The target is a DinB-like domain-containing protein. The site is a mostly helical surface where hydrophobic side chains lie among charged ones, and the binder is a helical minibinder of 88 residues.

Target sequence: MELLIKELKKLLIGGGAHVGLKDAAADIPFAMLGERPHGLPYSIWQLVEHIRIAQWDMLEFSKDGNHKSPKWPDEYWPEENAPADKNSWDKTLKQIDDDLNEFIELIQKRDLYEPIPHGSGQNILREAFQIADHAAYHIAEIVVIRRLLGIWK

Starting binder: GSSRRSSRRDRELDAELDDLVDRLDPDDGIAPYMAIRLLVRAGLPGSPERVVRVIRASSNRAELRAAALALAESNGFDAEFRRLIEAV

Modelled complex:
């Protein structure tokens, strides 16, 4: 399992066929985090915070039978199109990284194939796959927004 | 050199990836696709055959085959890998 876990870590961190979140969210002018170019439904802030909430939710579900998930869909999204300030932005990025590292530590200690007792048949491998898949989907949207704003490269 | 050490590490990873393929829920909505994505990213000699095994076990064979071809193209896999997947 050590070698499979190494491959899972690569998938979770990103950088497969496409850029990972750390690079997709790096070096963005603060004033542009709230922009929704060309009528797109989400800003960079909304997408990054959505990734955080979903990843956090899946991590806590994996840890705790008493975890209560946010109400789908509205509570998986921030209300505002931009972060309140730079500290809020930096904090969201740090929390994403901290929660991902915690999940990576969890997968090293758990049987990947054992069903989570309080789940509906999910195991830790399934949760790892869902975290990676969900993040990749929205990272692609972030890159598109950055290209439209002229701040990608 | 000791090809045993090199072969031993390769066999260990092969065994782990074979176990992954054998223990997937073939009816899960995302696990087969994400396993293919992991196998393609790993890029090991046995990956194409493992991808075929995942596709063959699934009730969504056509969708997984299309996804595997797209992932292979994005990761620069060769024409033999593409032909193997297309034959599924």
């Amino acid at each position: 399992m050590e070698l499979l876990i190494k491959e899972l870590k690569k998938l979770l961190i990103g950088g497969g066929a496409h850029v990972g979140l750390k690079d997709a969210a790096a070096d963005i002018p603060f004033a542009m985090l709230g922009e929704r170019p060309h009528g797109l439904p989400y800003s960079i802030w909304q997408l990054v915070e959505h990734i955080r909430i979903a990843q956090w939710d899946m991590l806590e579900f994996s840890k705790d039978g008493n975890h209560k998930s946010p109400k789908w869909p509205d509570e998986y999204w921030p209300e505002e199109n931009a972060p309140a300030d730079k500290n809020s932005w930096d904090k969201t990025l740090k929390q994403i990284d901290d929660d991902l590292n915690e999940f990576i530590e969890l997968i090293q200690k758990r049987d990947l194939y054992e069903p989570i007792p309080h789940g509906s048949g999910q195991n830790i491998l399934r949760e790892a796959f869902q975290i990676a898949d969900h993040a990749a989907y929205h990272i692609a949207e972030i890159v598109v927004i950055r290209r439209l704003l002229g701040i990608w490269k | 050199g000791s090809s045993r050490r090199s072969s031993r590490r390769d066999r260990e990873l092969d065994a782990e990836l074979d176990d992954l393929v054998d223990r997937l829920d073939p009816d899960d909505g995302i696990a087969p696709y994400m396993a293919i994505r992991l196998l393609v990213r790993a890029g090991l000699p046995g990956s194409p055959e493992r991808v075929v095994r995942v596709i063959r076990a699934s009730s969504n064979r056509a969708e997984l085959r299309a996804a595997a071809l797209a992932l292979a193209e994005s990761n620069g896999f060769d024409a033999e890998f593409r032909r193997l997947i297309e034959a599924v």

The site brings together the target's N-terminal stretch, including M1, L3, L4, E7, K10 and L11, a loop bearing Y113, and a later helix bearing L125, R126, F129 and D133. The binder meets it with helix 1, helix 2 and the loop between them.

All structures and effects described here come from a computational model, so they are plausible predictions that no measurement has confirmed. Each step makes one swap in the parent, meaning the best design so far, and is judged against that parent.

Problem: How does R41Q, in the binder's helix 2, compare with the starting design?

Solution: It outperforms the start in silico and becomes the parent. R41 rests against target K10 and hydrogen-bonds to the backbone of target G15. Q41 keeps the K10 contact but bonds instead to target E7, through both backbone and side chain. Binder L13 also gains contact with E7, while binder L20 loses a backbone hydrogen bond to target Y113. A neutral amide may suit a spot flanked by opposite charges.

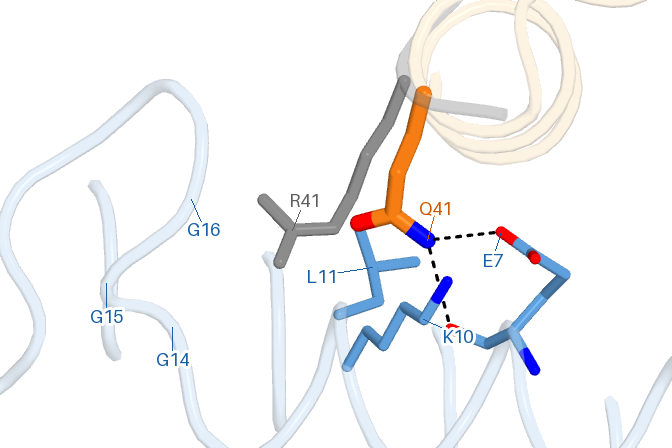
R41Q near target E7, K10 and G15, with the old side chain in gray, the new one in orange and target residues in blue. These views use one predicted model apiece and draw its polar contacts as dashes; the text counts only contacts that most of the models share.

Problem: What does R37K, also in helix 2, do?

Solution: It makes no clear difference in silico, and the parent stays. R37 lies against target L11, whereas lysine only grazes target L11, H18 and A136. Binder L20 also loses touch with target L4. The arginine's close fit to L11 appears dispensable, at least when the positive charge remains.

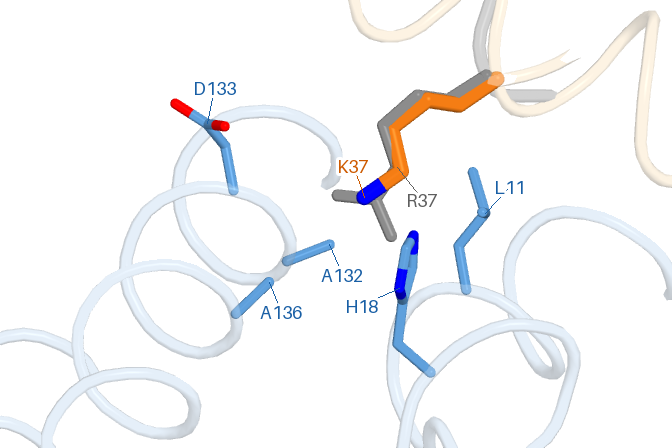
R37K with target L11, H18, D133 and A136.

Problem: How does the same exchange fare in helix 1, as R9K?

Solution: The variant is computed to be level with the parent and is not kept. R9 sits close to target K6, a charge of the same sign. Lysine merely brushes target L3 and is still positive, so it probably offers this patch nothing new.

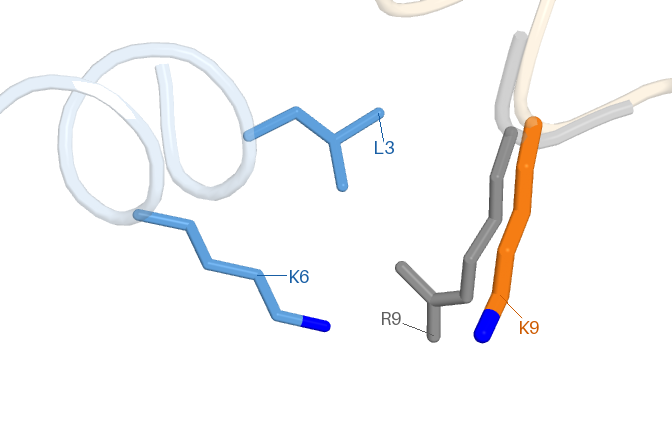
R9K beside target L3 and K6.

Problem: Is M34Y, in helix 2, expected to help or hurt?

Solution: It is expected to hurt greatly and is dropped. M34 nestles among target L11, F129, A132 and D133. With tyrosine, the model cannot place the binder reliably, so there are no new contacts to read. A rigid, bulky ring may not fit a space that flexible methionine can follow.

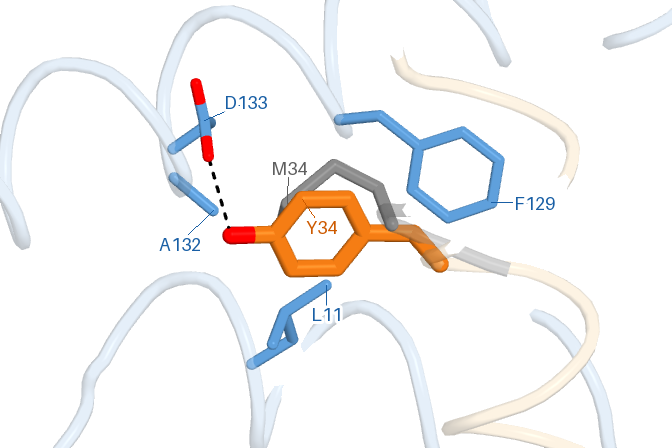
M34Y among target L11, F129, A132 and D133.

Problem: What happens when helix 2 takes R37Q?

Solution: The design underperforms in silico, so R37 stays. Glutamine only skims target L11 and H18. Binder I30 loses contact with target R126, and binder A31 with target F129, although binder R9 is no longer close to target K6. Since lysine also loosens the L11 contact without penalty, the cost here may lie in losing the positive charge or the neighboring packing.

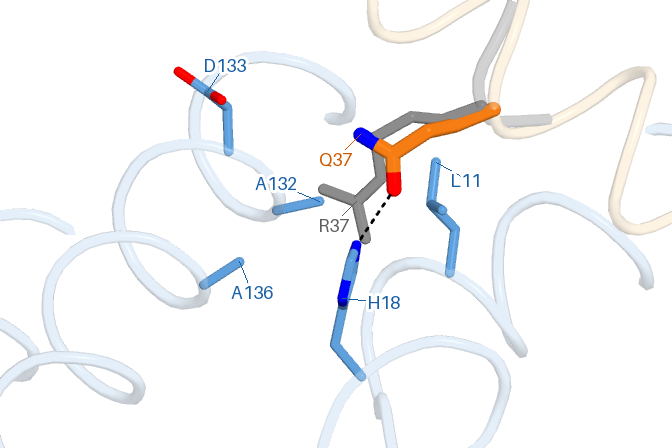
R37Q with target L11, H18 and D133.

Problem: How does E16I, in helix 1, fare?

Solution: It underperforms by a wide margin in silico and is discarded. E16 lies against target M1, L3 and L4 and hydrogen-bonds to their backbone, as carboxylates often do at the start of a helix. The isoleucine variant has no dependable bound arrangement. Isoleucine cannot form those bonds, and it also branches close to the backbone, which helices tend to disfavor. This step alone cannot separate the two effects.

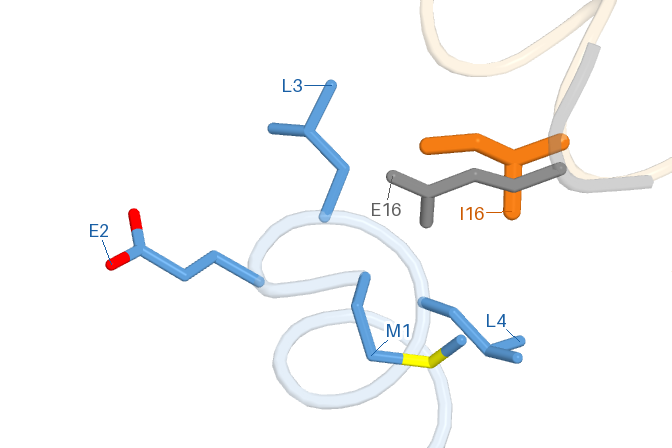
E16I beside target M1, E2, L3 and L4.

Problem: What follows from Q41D in helix 2?

Solution: This swap is expected to hurt, and Q41 is retained. Glutamine's hydrogen bonds to target E7 and its contact with target K10 give way to faint touches on target E7 and A17. Binder E16 also stops packing against target L4. Aspartate is shorter, has no amide to donate a hydrogen bond, and may be repelled by E7.

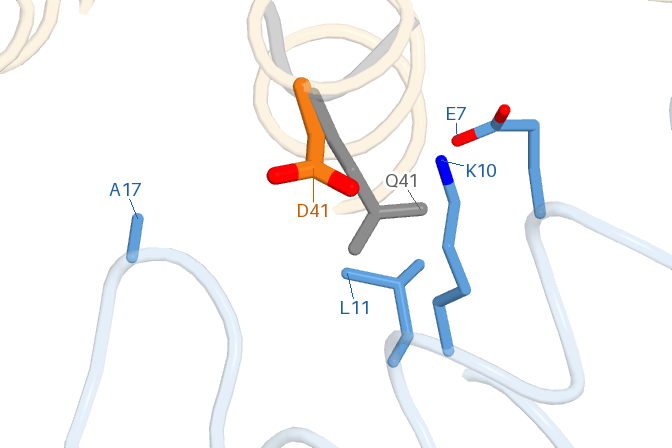
Q41D with target E7, K10, L11 and A17.

Problem: What is the effect of reversing a charge in helix 1 with R9E?

Solution: The reversal is expected to help, and the new parent carries both R9E and R41Q. The like-charge pairing with target K6 disappears, and E9 settles against target L3. Binder R5 gains a salt bridge to target E7, though it also nears the positive target K10, and binder L13 reaches target L4. In exchange, binder E16 lets go of L3 and binder L38 of L4. Relief of repulsion is a likely reason, consistent with lysine bringing no gain here.

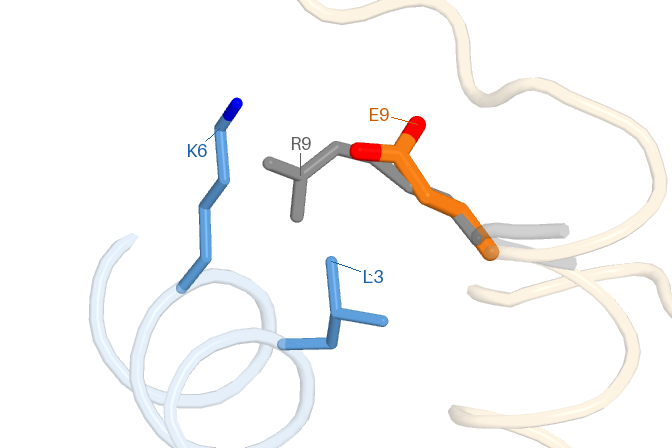
R9E beside target L3 and K6.

Problem: How does A31L, early in helix 2, compare with the parent?

Solution: In silico it underperforms, so alanine stays. A31 touches target F129, and leucine touches both F129 and target R126. Binder Q41 gains target L11, while binder L13 loses target L4. The larger side chain may nudge the binder out of its seat, so added contact need not mean a better fit.

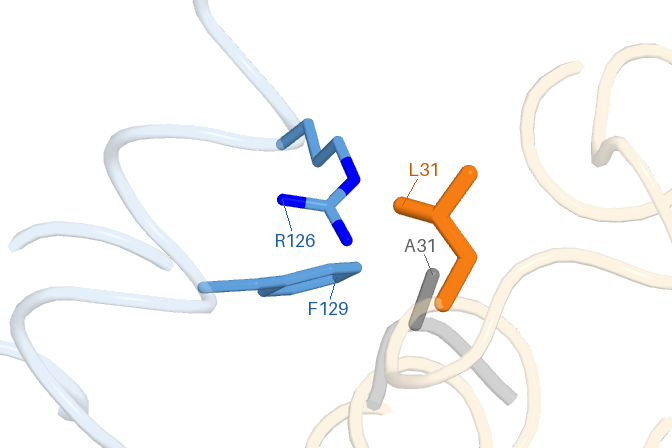
A31L with target R126 and F129.

Problem: What does R23H do in helix 1?

Solution: It is expected to change little, and the parent stands. Arginine and histidine both lean on target Y113, and no other contact shifts. Each has a flat group that can lie against an aromatic ring, which may be all this position needs.

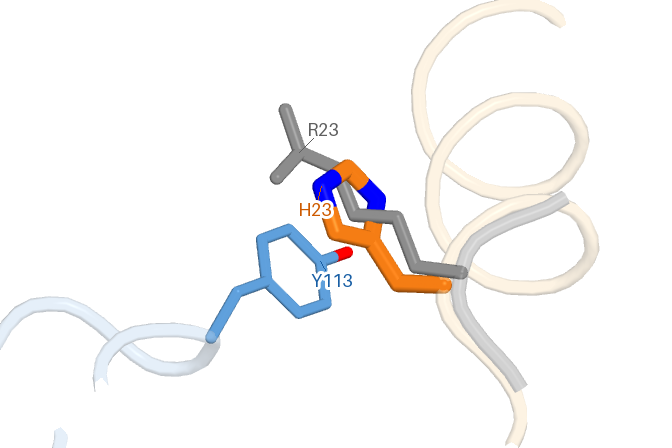
R23H beside target Y113.

Problem: How does the design respond to L71D in helix 4?

Solution: It roughly ties with the parent in silico and is not carried forward. L71 has no consistent contact with the target, and aspartate only grazes target H18. Binder I30 gains target D133 as binder A31 loses target F129. The position seems too peripheral to matter much.

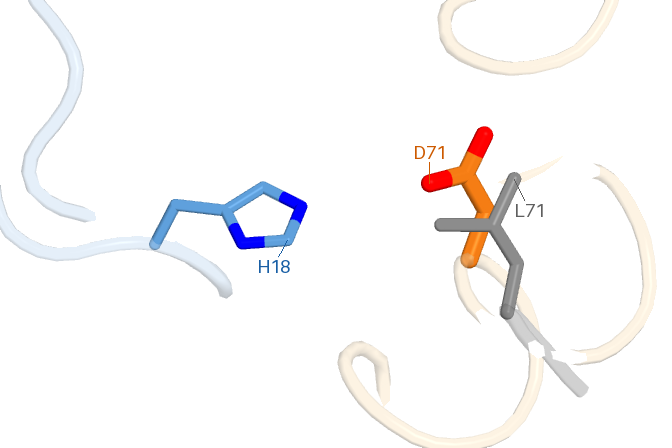
L71D near target H18.

Problem: What about S74A, also in helix 4?

Solution: No real effect is predicted, and S74 remains. Neither serine nor alanine engages the target in any lasting way, so removing the hydroxyl presumably costs the interface nothing.

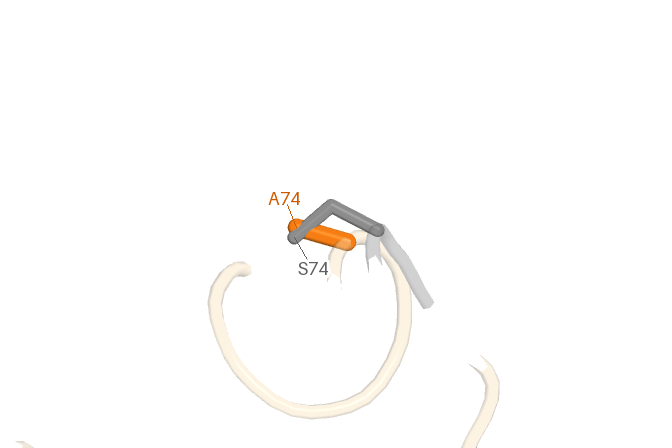
S74A, with no target residue near enough to be drawn.

Problem: How does M34L fare in helix 2?

Solution: Leucine is expected to hurt and is not adopted. It keeps methionine's contacts with target F129 and D133 but loses those with target L11 and A132. Binder A31 also parts from F129. Taken with the tyrosine result, this suggests that hydrophobicity is not enough, and that the pocket favors a long, slender, flexible chain.

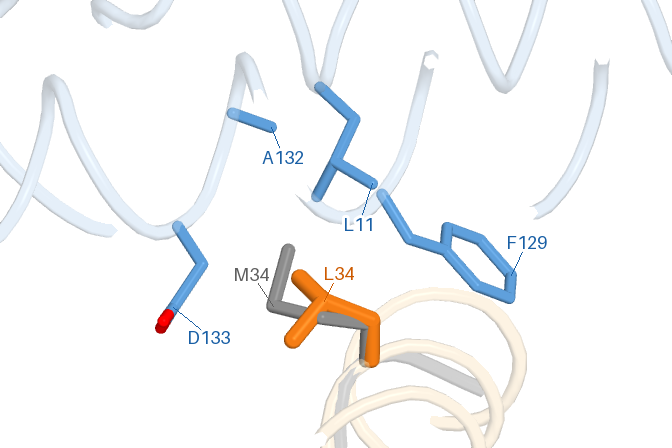
M34L among target L11, F129, A132 and D133.

Problem: What comes of A35G in helix 2?

Solution: The variant performs about as well as the parent in silico, and alanine is kept. A35 sits against target F129, which glycine hardly reaches, and binder L13 loses target L4. The methyl group apparently contributes little by itself.

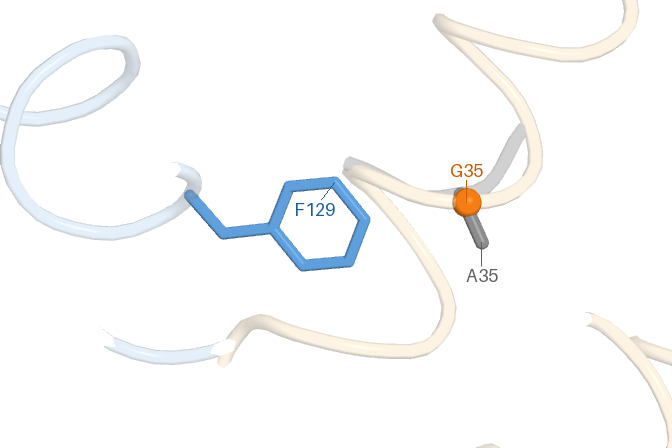
A35G beside target F129.

Problem: How does E16L, in helix 1, compare with the parent?

Solution: It is expected to be neutral, so E16 stays. Leucine gives up the hydrogen bonds to the backbone of target M1 and L4 but still packs against both residues. Those bonds therefore seem dispensable in this parent, and the isoleucine result may owe more to side-chain shape. The comparison is imperfect, because E16I is made in a parent without R9E.

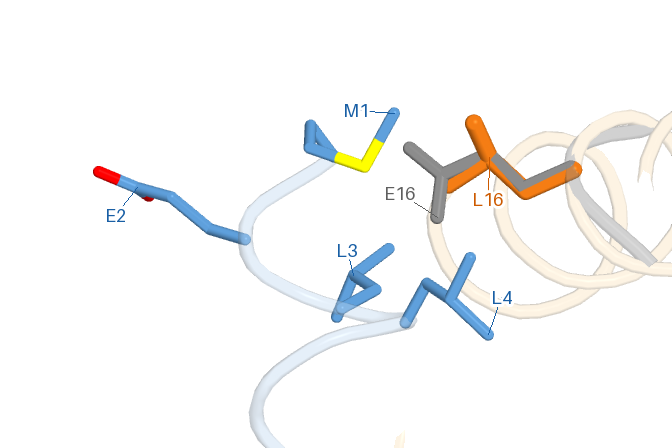
E16L beside target M1, E2, L3 and L4.

Problem: What does A35L do in helix 2?

Solution: It underperforms severely in silico and is set aside. Although larger than alanine, leucine makes only marginal contact with target F129. Binder L13, I30 and L38 lose their contacts with target L4, R126 and F129 respectively, while binder L20 gains target Y113. Since glycine is tolerated, the likely trouble is excess bulk that wedges the surfaces apart.

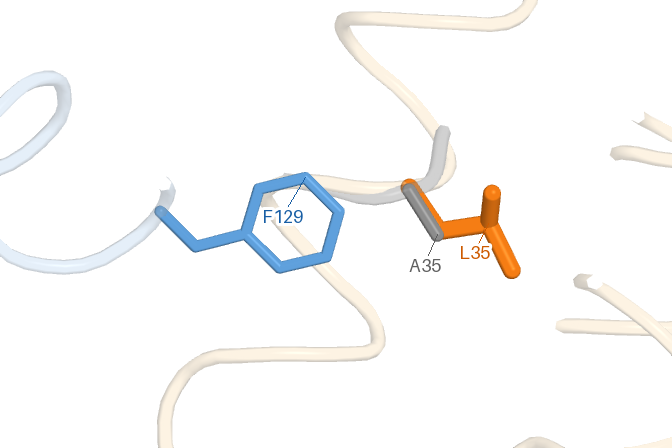
A35L beside target F129.

Problem: What is the outcome of L20E in helix 1?

Solution: The swap is expected to hurt badly, and the parent is unchanged. L20 lies against target L4 and L125, whereas the glutamate variant yields no trustworthy model of the complex. Burying a charge against leucines would be costly, which probably explains the result.

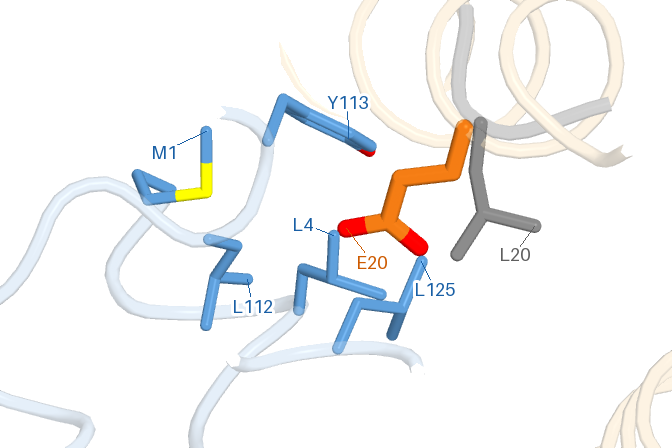
L20E laid onto the parent's pose, with target L4, Y113 and L125.

The best design carries R9E and R41Q, and it far outperforms the starting binder in silico, with a confidently predicted interface.

Final binder: GSSRRSSREDRELDAELDDLVDRLDPDDGIAPYMAIRLLVQAGLPGSPERVVRVIRASSNRAELRAAALALAESNGFDAEFRRLIEAV

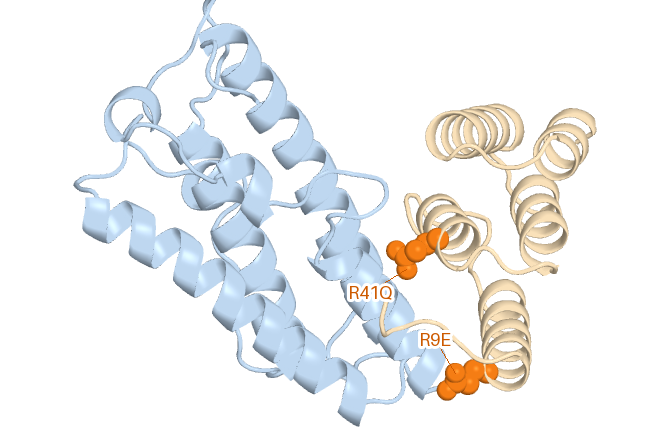
The whole final complex, with the target in pale blue, the binder in pale orange and the side chains that differ from the start as orange spheres.

Against this target, the predictions favor a closely fitted hydrophobic center. Binder L13 and L20 cover the patch formed by target L3, L4 and L125, while binder I30, A31, M34, A35 and L38 surround target F129. Of the residues tried, methionine does best at binder position 34 and leucine at 20, and positions 31 and 35 are best kept small.

Around that center, the predictions favor polar residues matched to their neighbors: glutamate at binder position 9, near target K6, and glutamine at 41, bonding to target E7. Position 37 does best with a positive side chain, and position 16 accepts glutamate or leucine against the target's N-terminus. Binder R5 and D28 form modelled salt bridges with target E7 and R126, though no step tests them. The swaps tried at 23, 71 and 74 make little difference.

The predictions weigh most heavily against glutamate at binder position 20, tyrosine at 34, leucine at 35 and isoleucine at 16, and less heavily against leucine at 31 or 34, glutamine at 37 and aspartate at 41.